Editing a nanobody against a phage RelE-like nuclease domain

The target is a Phage-Barnase-EndoU-ColicinE5/D-RelE like nuclease 2 domain-containing protein.

Target sequence: MRRLSDYADRDIRLTDERLEHIEQRSEMKGQIDRIEETLQKPDDIRKSEQDEDVFLYYRQYDETRVTEKYLLVVVKIGVDSPFVITAFYTDRIKSGTVVDVE

Starting nanobody, numbered sequentially along the chain: QVQLQESGGGLVQAGGSLRLSCAASGRAYILVNVGWFRQAPGKEREFVAAINLARGNTYDADSVKGRFAISRDNAKNTVYLQMNSLKPEDTAVYYCAADLRARISTDESAYAYWGQGTQVTVSS

Computed backbone of the complex, before any changes:
């Protein structure tokens, strides 16, 4: 189990089970550093419309192994310690409430 | 939703001390910064002090530096403002405010969550 940090220096857990699931996509193998960079320096954060405790951290990358240029890291920030639900590359920022982090 | 509730206001003589409390409830676990603003009658609301809940760093307005100290108790979801060496010009309604920003802001427009305020009156 790994502990990552976000822009607010909150501890975000990444379990071995979640990382294994993320890395089932070949373009996500070896991407832990980008996952943490996206948490620490997101370009955009949205609050999920489906679950108010789920936050969508996006960061654009110029070079990926796919056509999609945004890394999305999906995080649960609830009563328990925050954790990464999943992460993957996407070409769309989902609708949701913008979180103003500056 | 997040609710902020101030307490600890009251009447105190000049030179005295008060401690204000700001208790956060509801989805308080999302908050990043918590701070205090104050508004005296006929004046604009002004920044007093703020703290980043995770890092613990603080920022104080020049007018209160060395006299006021902000602190937190994350287990209780509570932020405190210790006010020492109080002066009549500290008389105001004190508001607790909170945001999700990466860095502490002194601009009230940056704060998304607000308490209802608590009166502090400093007599000579």
């Amino acid at each position: 189990m790994r502990r990552l940090s976000d822009y607010a220096d909150r501890d975000i857990r990444l379990t071995d089970e979640r990382l294994e699931h993320i890395e089932q996509r070949s373009e996500m193998k070896g991407q832990i550093d980008r996952i943490e960079e996206t948490l620490q320096k997101p370009d955009d954060i949205r609050k999920s419309e489906q679950d108010e405790d789920v936050f969508l951290y996006y960061r654009q990358y110029d070079e990926t192994r796919v056509t999609e240029k945004y890394l999305l890291v999906v995080v649960k920030i609830g009563v328990d310690s925050p954790f990464v639900i999943t992460a993957f590359y996407t070409d769309r920022i989902k609708s949701g409430t913008v979180v103003d982090v500056e | 939703q997040v609710q902020l509730q101030e307490s600890g206001g009251g009447l105190v003589q000049a030179g005295g001390s008060l401690r204000l409390s700001c208790a956060a409830s509801g989805r308080a676990y999302i908050l990043v910064n918590v701070g205090w603003f104050r508004q005296a009658p006929g004046k604009e609301r002004e920044f007093v002090a703020a703290i980043n809940l995770a890092r613990g760093n603080t920022y104080d307005a020049d007018s209160v530096k060395g006299r006021f100290a902000i602190s937190r108790d994350n287990a209780k979801n509570t932020v405190y403002l210790q006010m020492n060496s109080l002066k009549p010009e500290d008389t105001a309604v004190y508001y607790c405010a909170a945001d999700l920003r990466a860095r502490i802001s002194t601009d009230e427009s940056a704060y998304a969550y607000w308490g209802q305020g608590t009166q502090v009156t400093v007599s000579s």

No experiment stands behind these structures or binding outcomes; all are predictions.

Round 1. Problem: Does N52D in the binder's CDR2 improve recognition of the target? Solution: No, predicted recognition worsens sharply. N52 only grazes target A8, and with aspartate there the complex cannot be modelled reliably. The added negative charge may be repelled by nearby target D9.

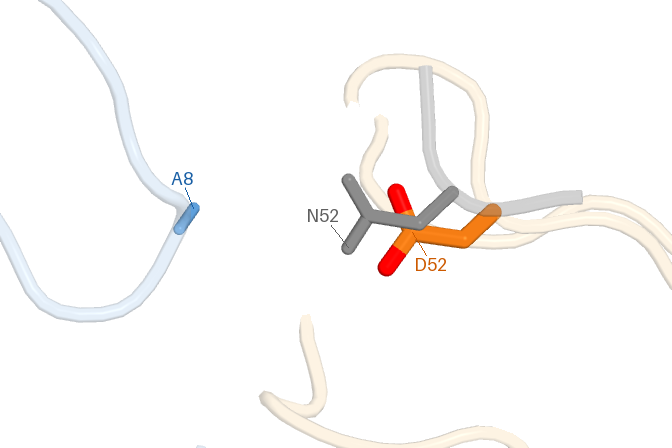
N52D beside target A8, with the old side chain gray, the new one orange and target residues blue. These views use one predicted model apiece and draw its polar contacts as dashes; the description keeps to bonds found in a majority of the models.

Round 2. Problem: Is R27T/R55G an upgrade over the working design? Solution: No, it is a large predicted downgrade. In CDR1, R27 forms salt bridges with target E52 and D53, despite lying near positive K47. In CDR2, R55 pairs with target D9 and hydrogen-bonds to the Y7 backbone. No dependable binding pose remains. Losing both charges probably hurts, but their shares cannot be separated.

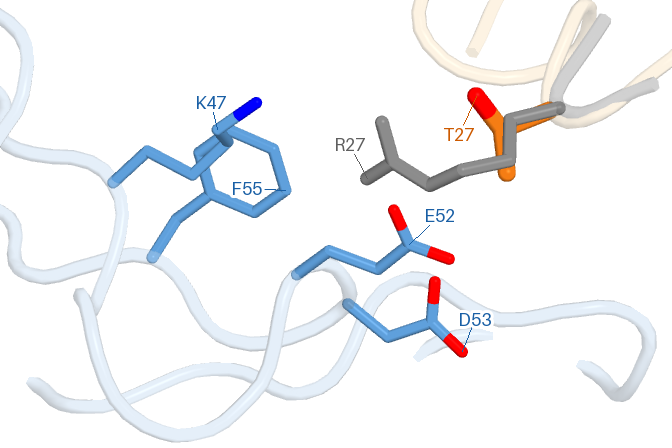
R27T with target K47, E52, D53 and F55.

Round 3. Problem: Does R55Y/L100W gain affinity? Solution: No, predicted affinity falls steeply. Tyrosine cannot reproduce R55's salt bridge to target D9. In CDR3, L100 rests against target V99 and bonds through its backbone to Y7, where tryptophan may be too bulky. The variant's placement is uncertain, and either edit could be responsible.

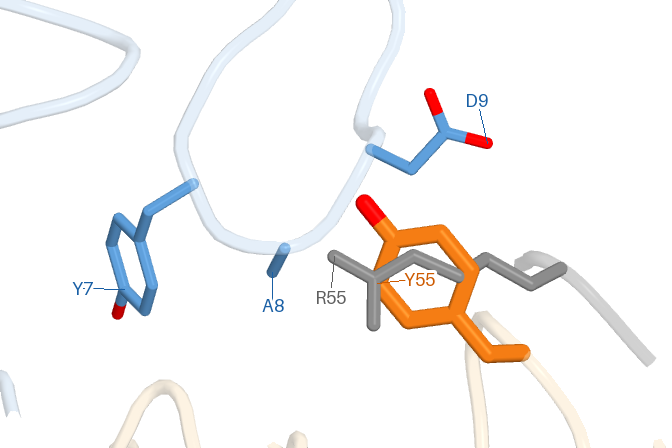
R55Y with target Y7, A8 and D9.

Round 4. Problem: Does Y29F in CDR1 improve recognition? Solution: No, predicted recognition worsens. Y29 hydrogen-bonds to target D53 and lies against the I77, G78 and V79 loop. Phenylalanine keeps the ring but lacks the hydroxyl, which suggests that this polar tip matters, although the model is too uncertain to show the new contacts.

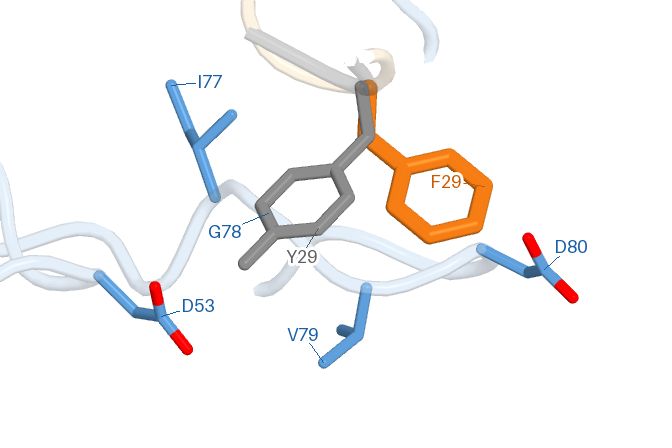
Y29F with target D53 and I77 through D80.

Round 5. Problem: Is R55E an upgrade? Solution: No, it is a major downgrade in predicted binding, with no trustworthy pose. The edit puts a negative charge where arginine paired with target D9, probably turning attraction into repulsion.

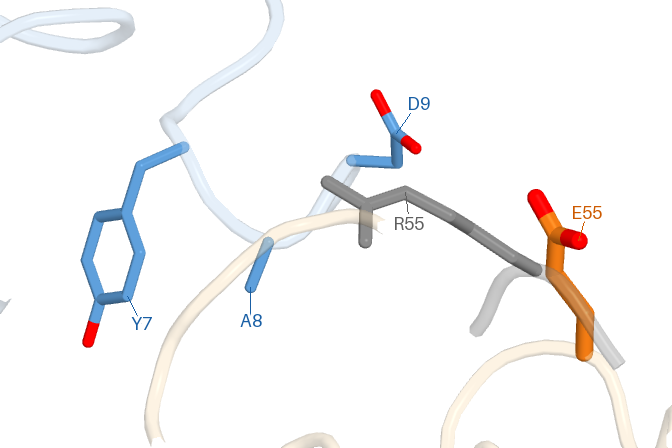
R55E with target Y7, A8 and D9.

Round 6. Problem: Is N52R a gain-of-affinity edit? Solution: Yes, predicted affinity improves greatly. Where asparagine merely brushed target A8, arginine packs against it, forms a salt bridge with D9 and hydrogen-bonds to the Y7 backbone. Binder R55 gives up its own bond to that backbone, while binder A54 settles against D9. Arginine's reach and charged, hydrogen-bonding tip appear to suit this acidic loop. N52R enters the working design.

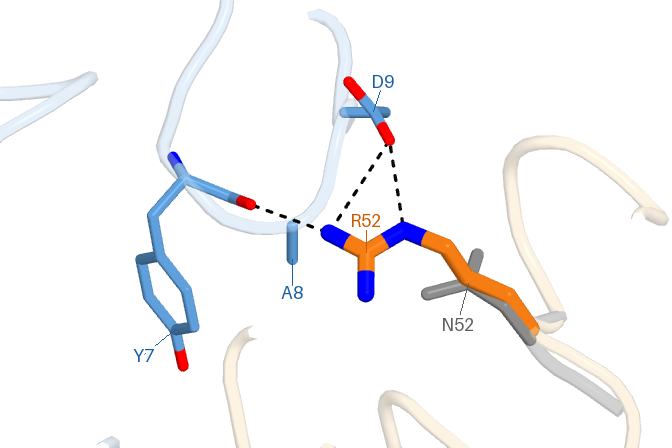
N52R with target Y7, A8 and D9.

Round 7. Problem: Does Y29R/R101Q improve recognition? Solution: No, computed recognition declines. R29 finds a salt bridge with target D80 but loses tyrosine's contacts with D53 and I77. In CDR3, Q101 still touches target D100, without arginine's salt bridge to it or hydrogen bond to the E102 backbone. Binder A102 also loses its backbone bond to target V101. The new charge pair apparently cannot offset the combined losses.

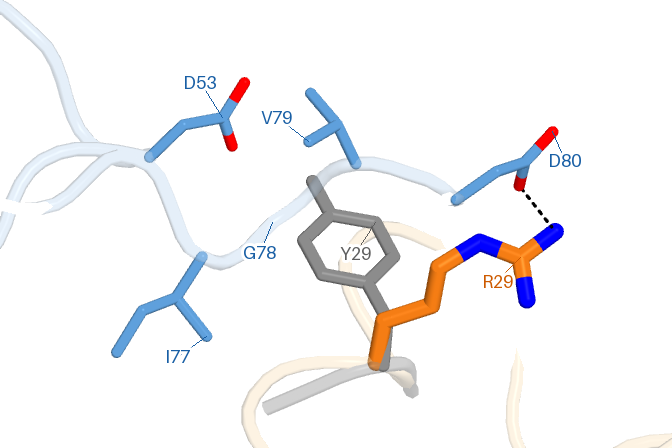
Y29R with target D53 and I77 through D80.

Round 8. Problem: Is Y29V an upgrade? Solution: No, predicted binding is far worse. Valine touches target I77 and G78 but loses D53 and V79, and binder R27 loses its hydrogen bond to the target E52 backbone. A short, nonpolar side chain seems unable to span this site.

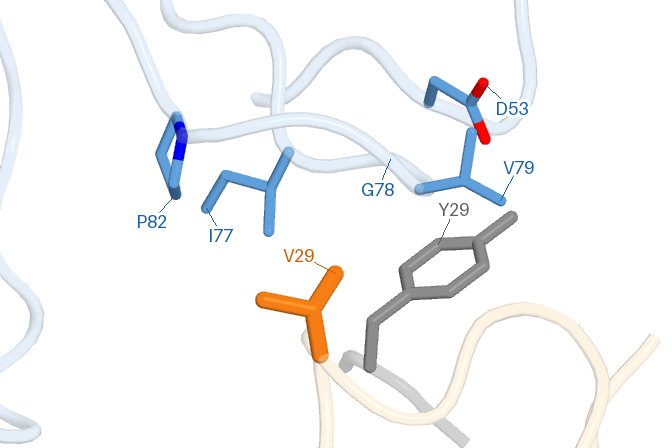
Y29V with target D53, I77, G78, V79 and P82.

Round 9. Problem: Does Y29W gain affinity? Solution: No, it reduces predicted affinity. Tryptophan keeps tyrosine's packing against target D53, I77, G78 and V79, but hydrogen-bonds to the I77 backbone instead of D53. Together with Y29F, this suggests that an aromatic ring alone is insufficient.

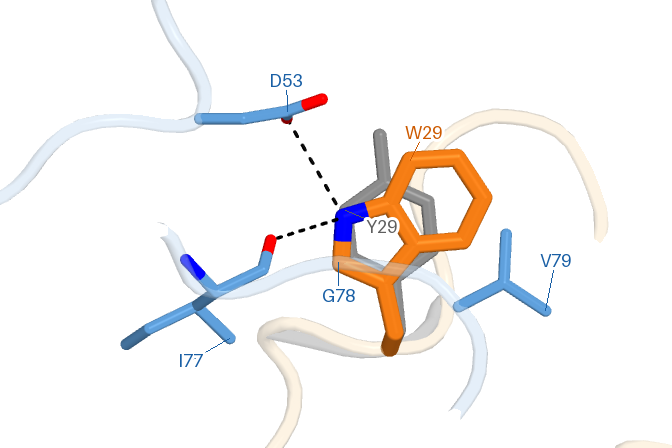
Y29W with target D53, I77, G78 and V79.

Round 10. Problem: Does I30T/V32A in CDR1 improve recognition? Solution: No, predicted recognition is much poorer, and no reliable pose emerges. I30 lies against target F55 and bonds through its backbone to R10, while V32 covers target Y7 and A8. Both edits shrink the hydrophobic surface, a plausible cause, though neither is tested alone.

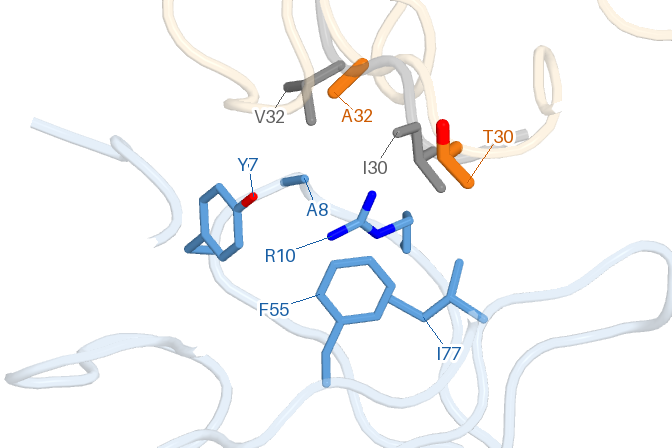
I30T/V32A laid onto the earlier design's pose, with target Y7, A8, R10, F55 and I77.

Round 11. Problem: Is R52L an upgrade? Solution: No, it is a steep predicted downgrade, leaving the binder's placement unresolved. Leucine can supply neither arginine's salt bridge to target D9 nor its hydrogen bond to the Y7 backbone. Hydrophobic bulk seems a poor substitute.

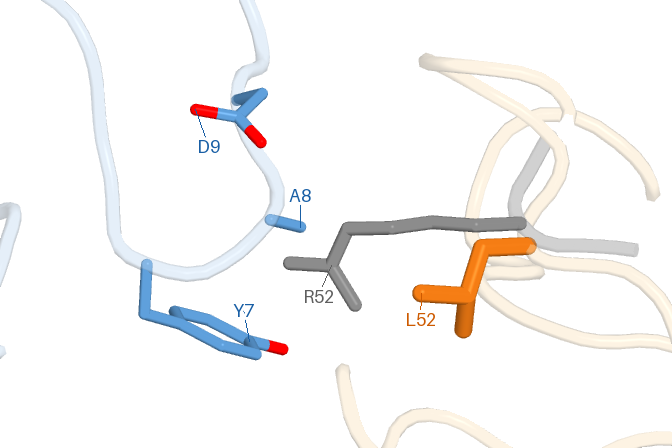
R52L with target Y7, A8 and D9.

Round 12. Problem: Does R52Q gain affinity? Solution: No, expected affinity drops. Glutamine can donate hydrogen bonds, yet it holds no lasting contact with the target where arginine engaged Y7, A8 and D9. It is probably limited by its shorter reach and lack of charge.

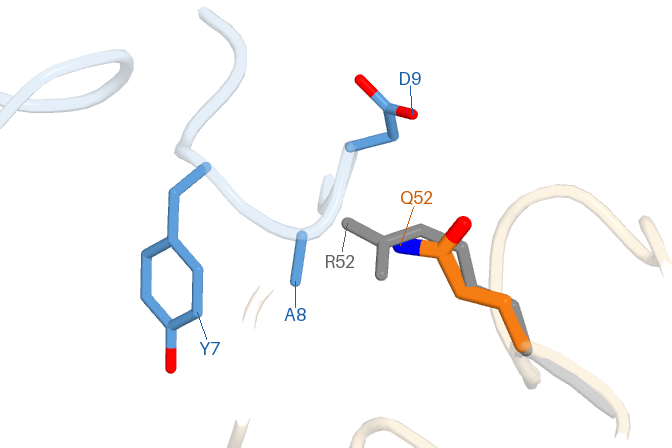
R52Q with target Y7, A8 and D9.

Round 13. Problem: Does R55K/A102R improve recognition? Solution: Yes, predicted recognition improves. K55 touches target D9 without the former salt bridge. In CDR3, R102 keeps alanine's backbone bond to target V101 and adds packing on Y7, a hydrogen bond to the Q40 backbone and a salt bridge with E102. Binder Y29 shifts from target D53 and I77 toward G78 and D80, so its D53 bond is not indispensable. The new R102 contacts could explain the gain, but neither edit is isolated. Both carry forward.

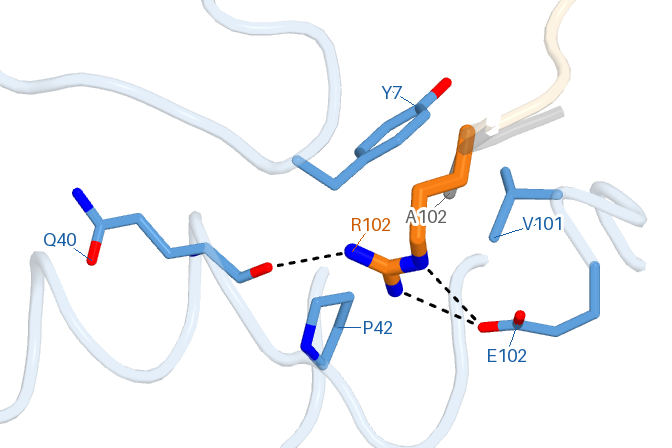
A102R with target Y7, Q40, P42, V101 and E102.

Round 14. Problem: Is A54Y in CDR2 an upgrade? Solution: Yes, it is a predicted upgrade. Alanine touches only target D9, whereas tyrosine covers both D9 and R10, probably helped by its broad, uncharged ring. Binder R101 gains packing against target V101, while binder R102 loses its bond to target Q40. A54Y joins the working design.

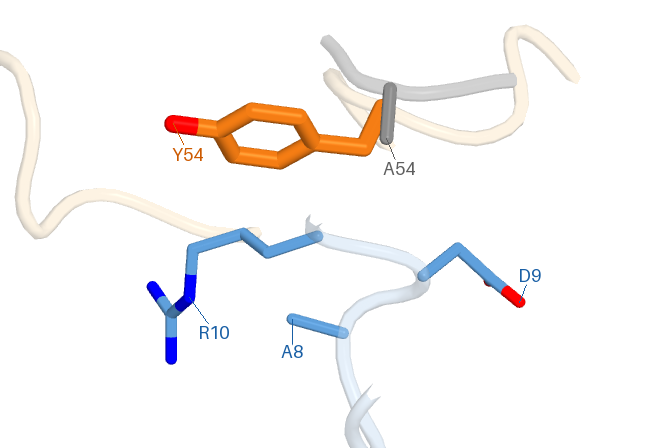
A54Y with target A8, D9 and R10.

Round 15. Problem: Does Y29S gain affinity? Solution: No, modelled affinity decreases. In the working design, Y29 again bonds to target D53 and packs along I77 through V79. S29 trades these contacts for hydrogen bonds to target R10 and the G78 backbone. A hydroxyl without the ring seems insufficient too.

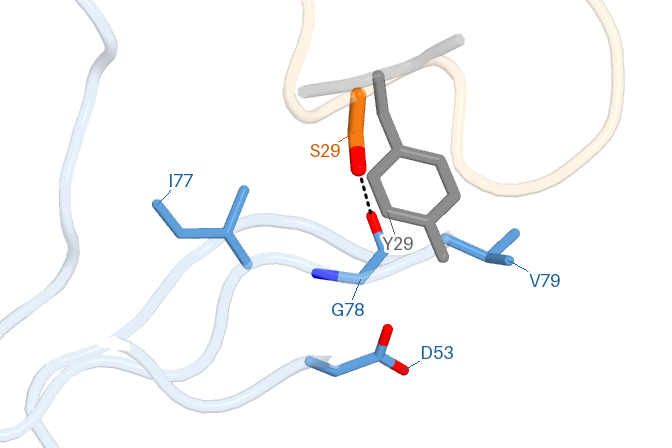
Y29S with target D53, I77, G78 and V79.

Round 16. Problem: Does R52K/Y54E improve recognition? Solution: No, predicted recognition deteriorates greatly. Despite its positive charge, K52 makes no persistent target contact, losing arginine's bonds to Y7 and D9. E54 still touches target D9 and R10 but brings a negative charge beside D9. Either change may contribute.

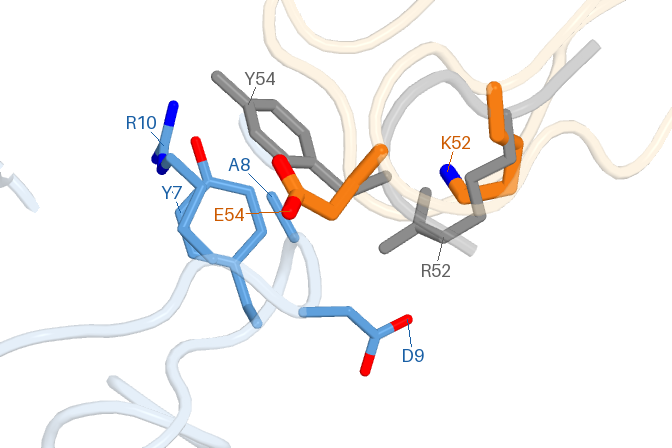
R52K/Y54E with target Y7, A8, D9 and R10.

Round 17. Problem: Is Y54R an upgrade? Solution: No, it is a predicted downgrade. Arginine keeps tyrosine's packing against target D9 and R10, but places its positive charge close to R10 and gains no salt bridge with D9. This spot, facing opposite charges, seems to prefer a neutral ring.

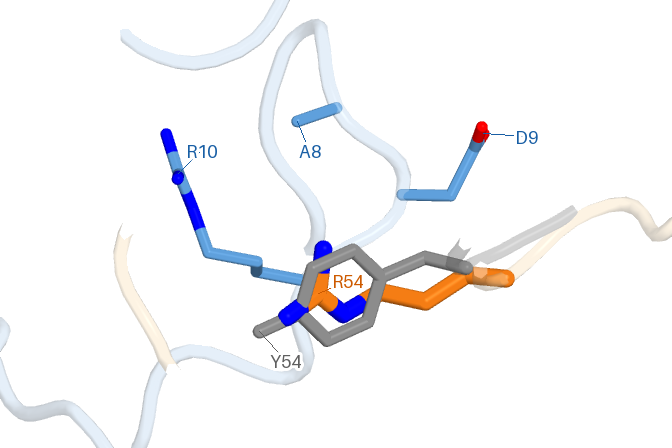
Y54R with target A8, D9 and R10.

The best design overall carries N52R/A54Y/R55K/A102R. It is predicted to bind far better than the start, with a confidently modelled interface.

Final nanobody: QVQLQESGGGLVQAGGSLRLSCAASGRAYILVNVGWFRQAPGKEREFVAAIRLYKGNTYDADSVKGRFAISRDNAKNTVYLQMNSLKPEDTAVYYCAADLRRRISTDESAYAYWGQGTQVTVSS

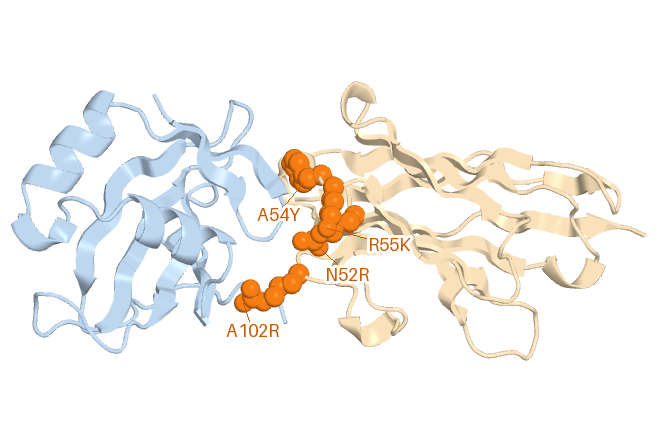
The final complex, with the target pale blue, the binder pale orange and side chains that differ from the start as orange spheres.

What does this target want from a binder? The predictions favor positive side chains facing its acidic patches, supported by well-fitted aromatic and hydrophobic packing. The clearest preferences are arginine at binder position 52, reaching target D9 and the Y7 backbone; tyrosine at 54, covering target D9 and R10; and tyrosine at 29, spanning target D53 and the I77 loop better than any replacement tried. Binder position 55 appears to suit a positive side chain, with lysine accommodated alongside R52 and R102.

Support for the other positions comes from contacts and paired edits, so it is less certain. The predictions favor keeping binder R27 against target E52 and D53, and binder R101 and R102 against the target's acidic D100 and E102. They also favor hydrophobic I30, V32 and L100 on the binder, meeting target F55, Y7 with A8, and V99 respectively. They disfavor acidic residues near target D9, a charge at binder position 54, and shorter or neutral substitutes for binder R52.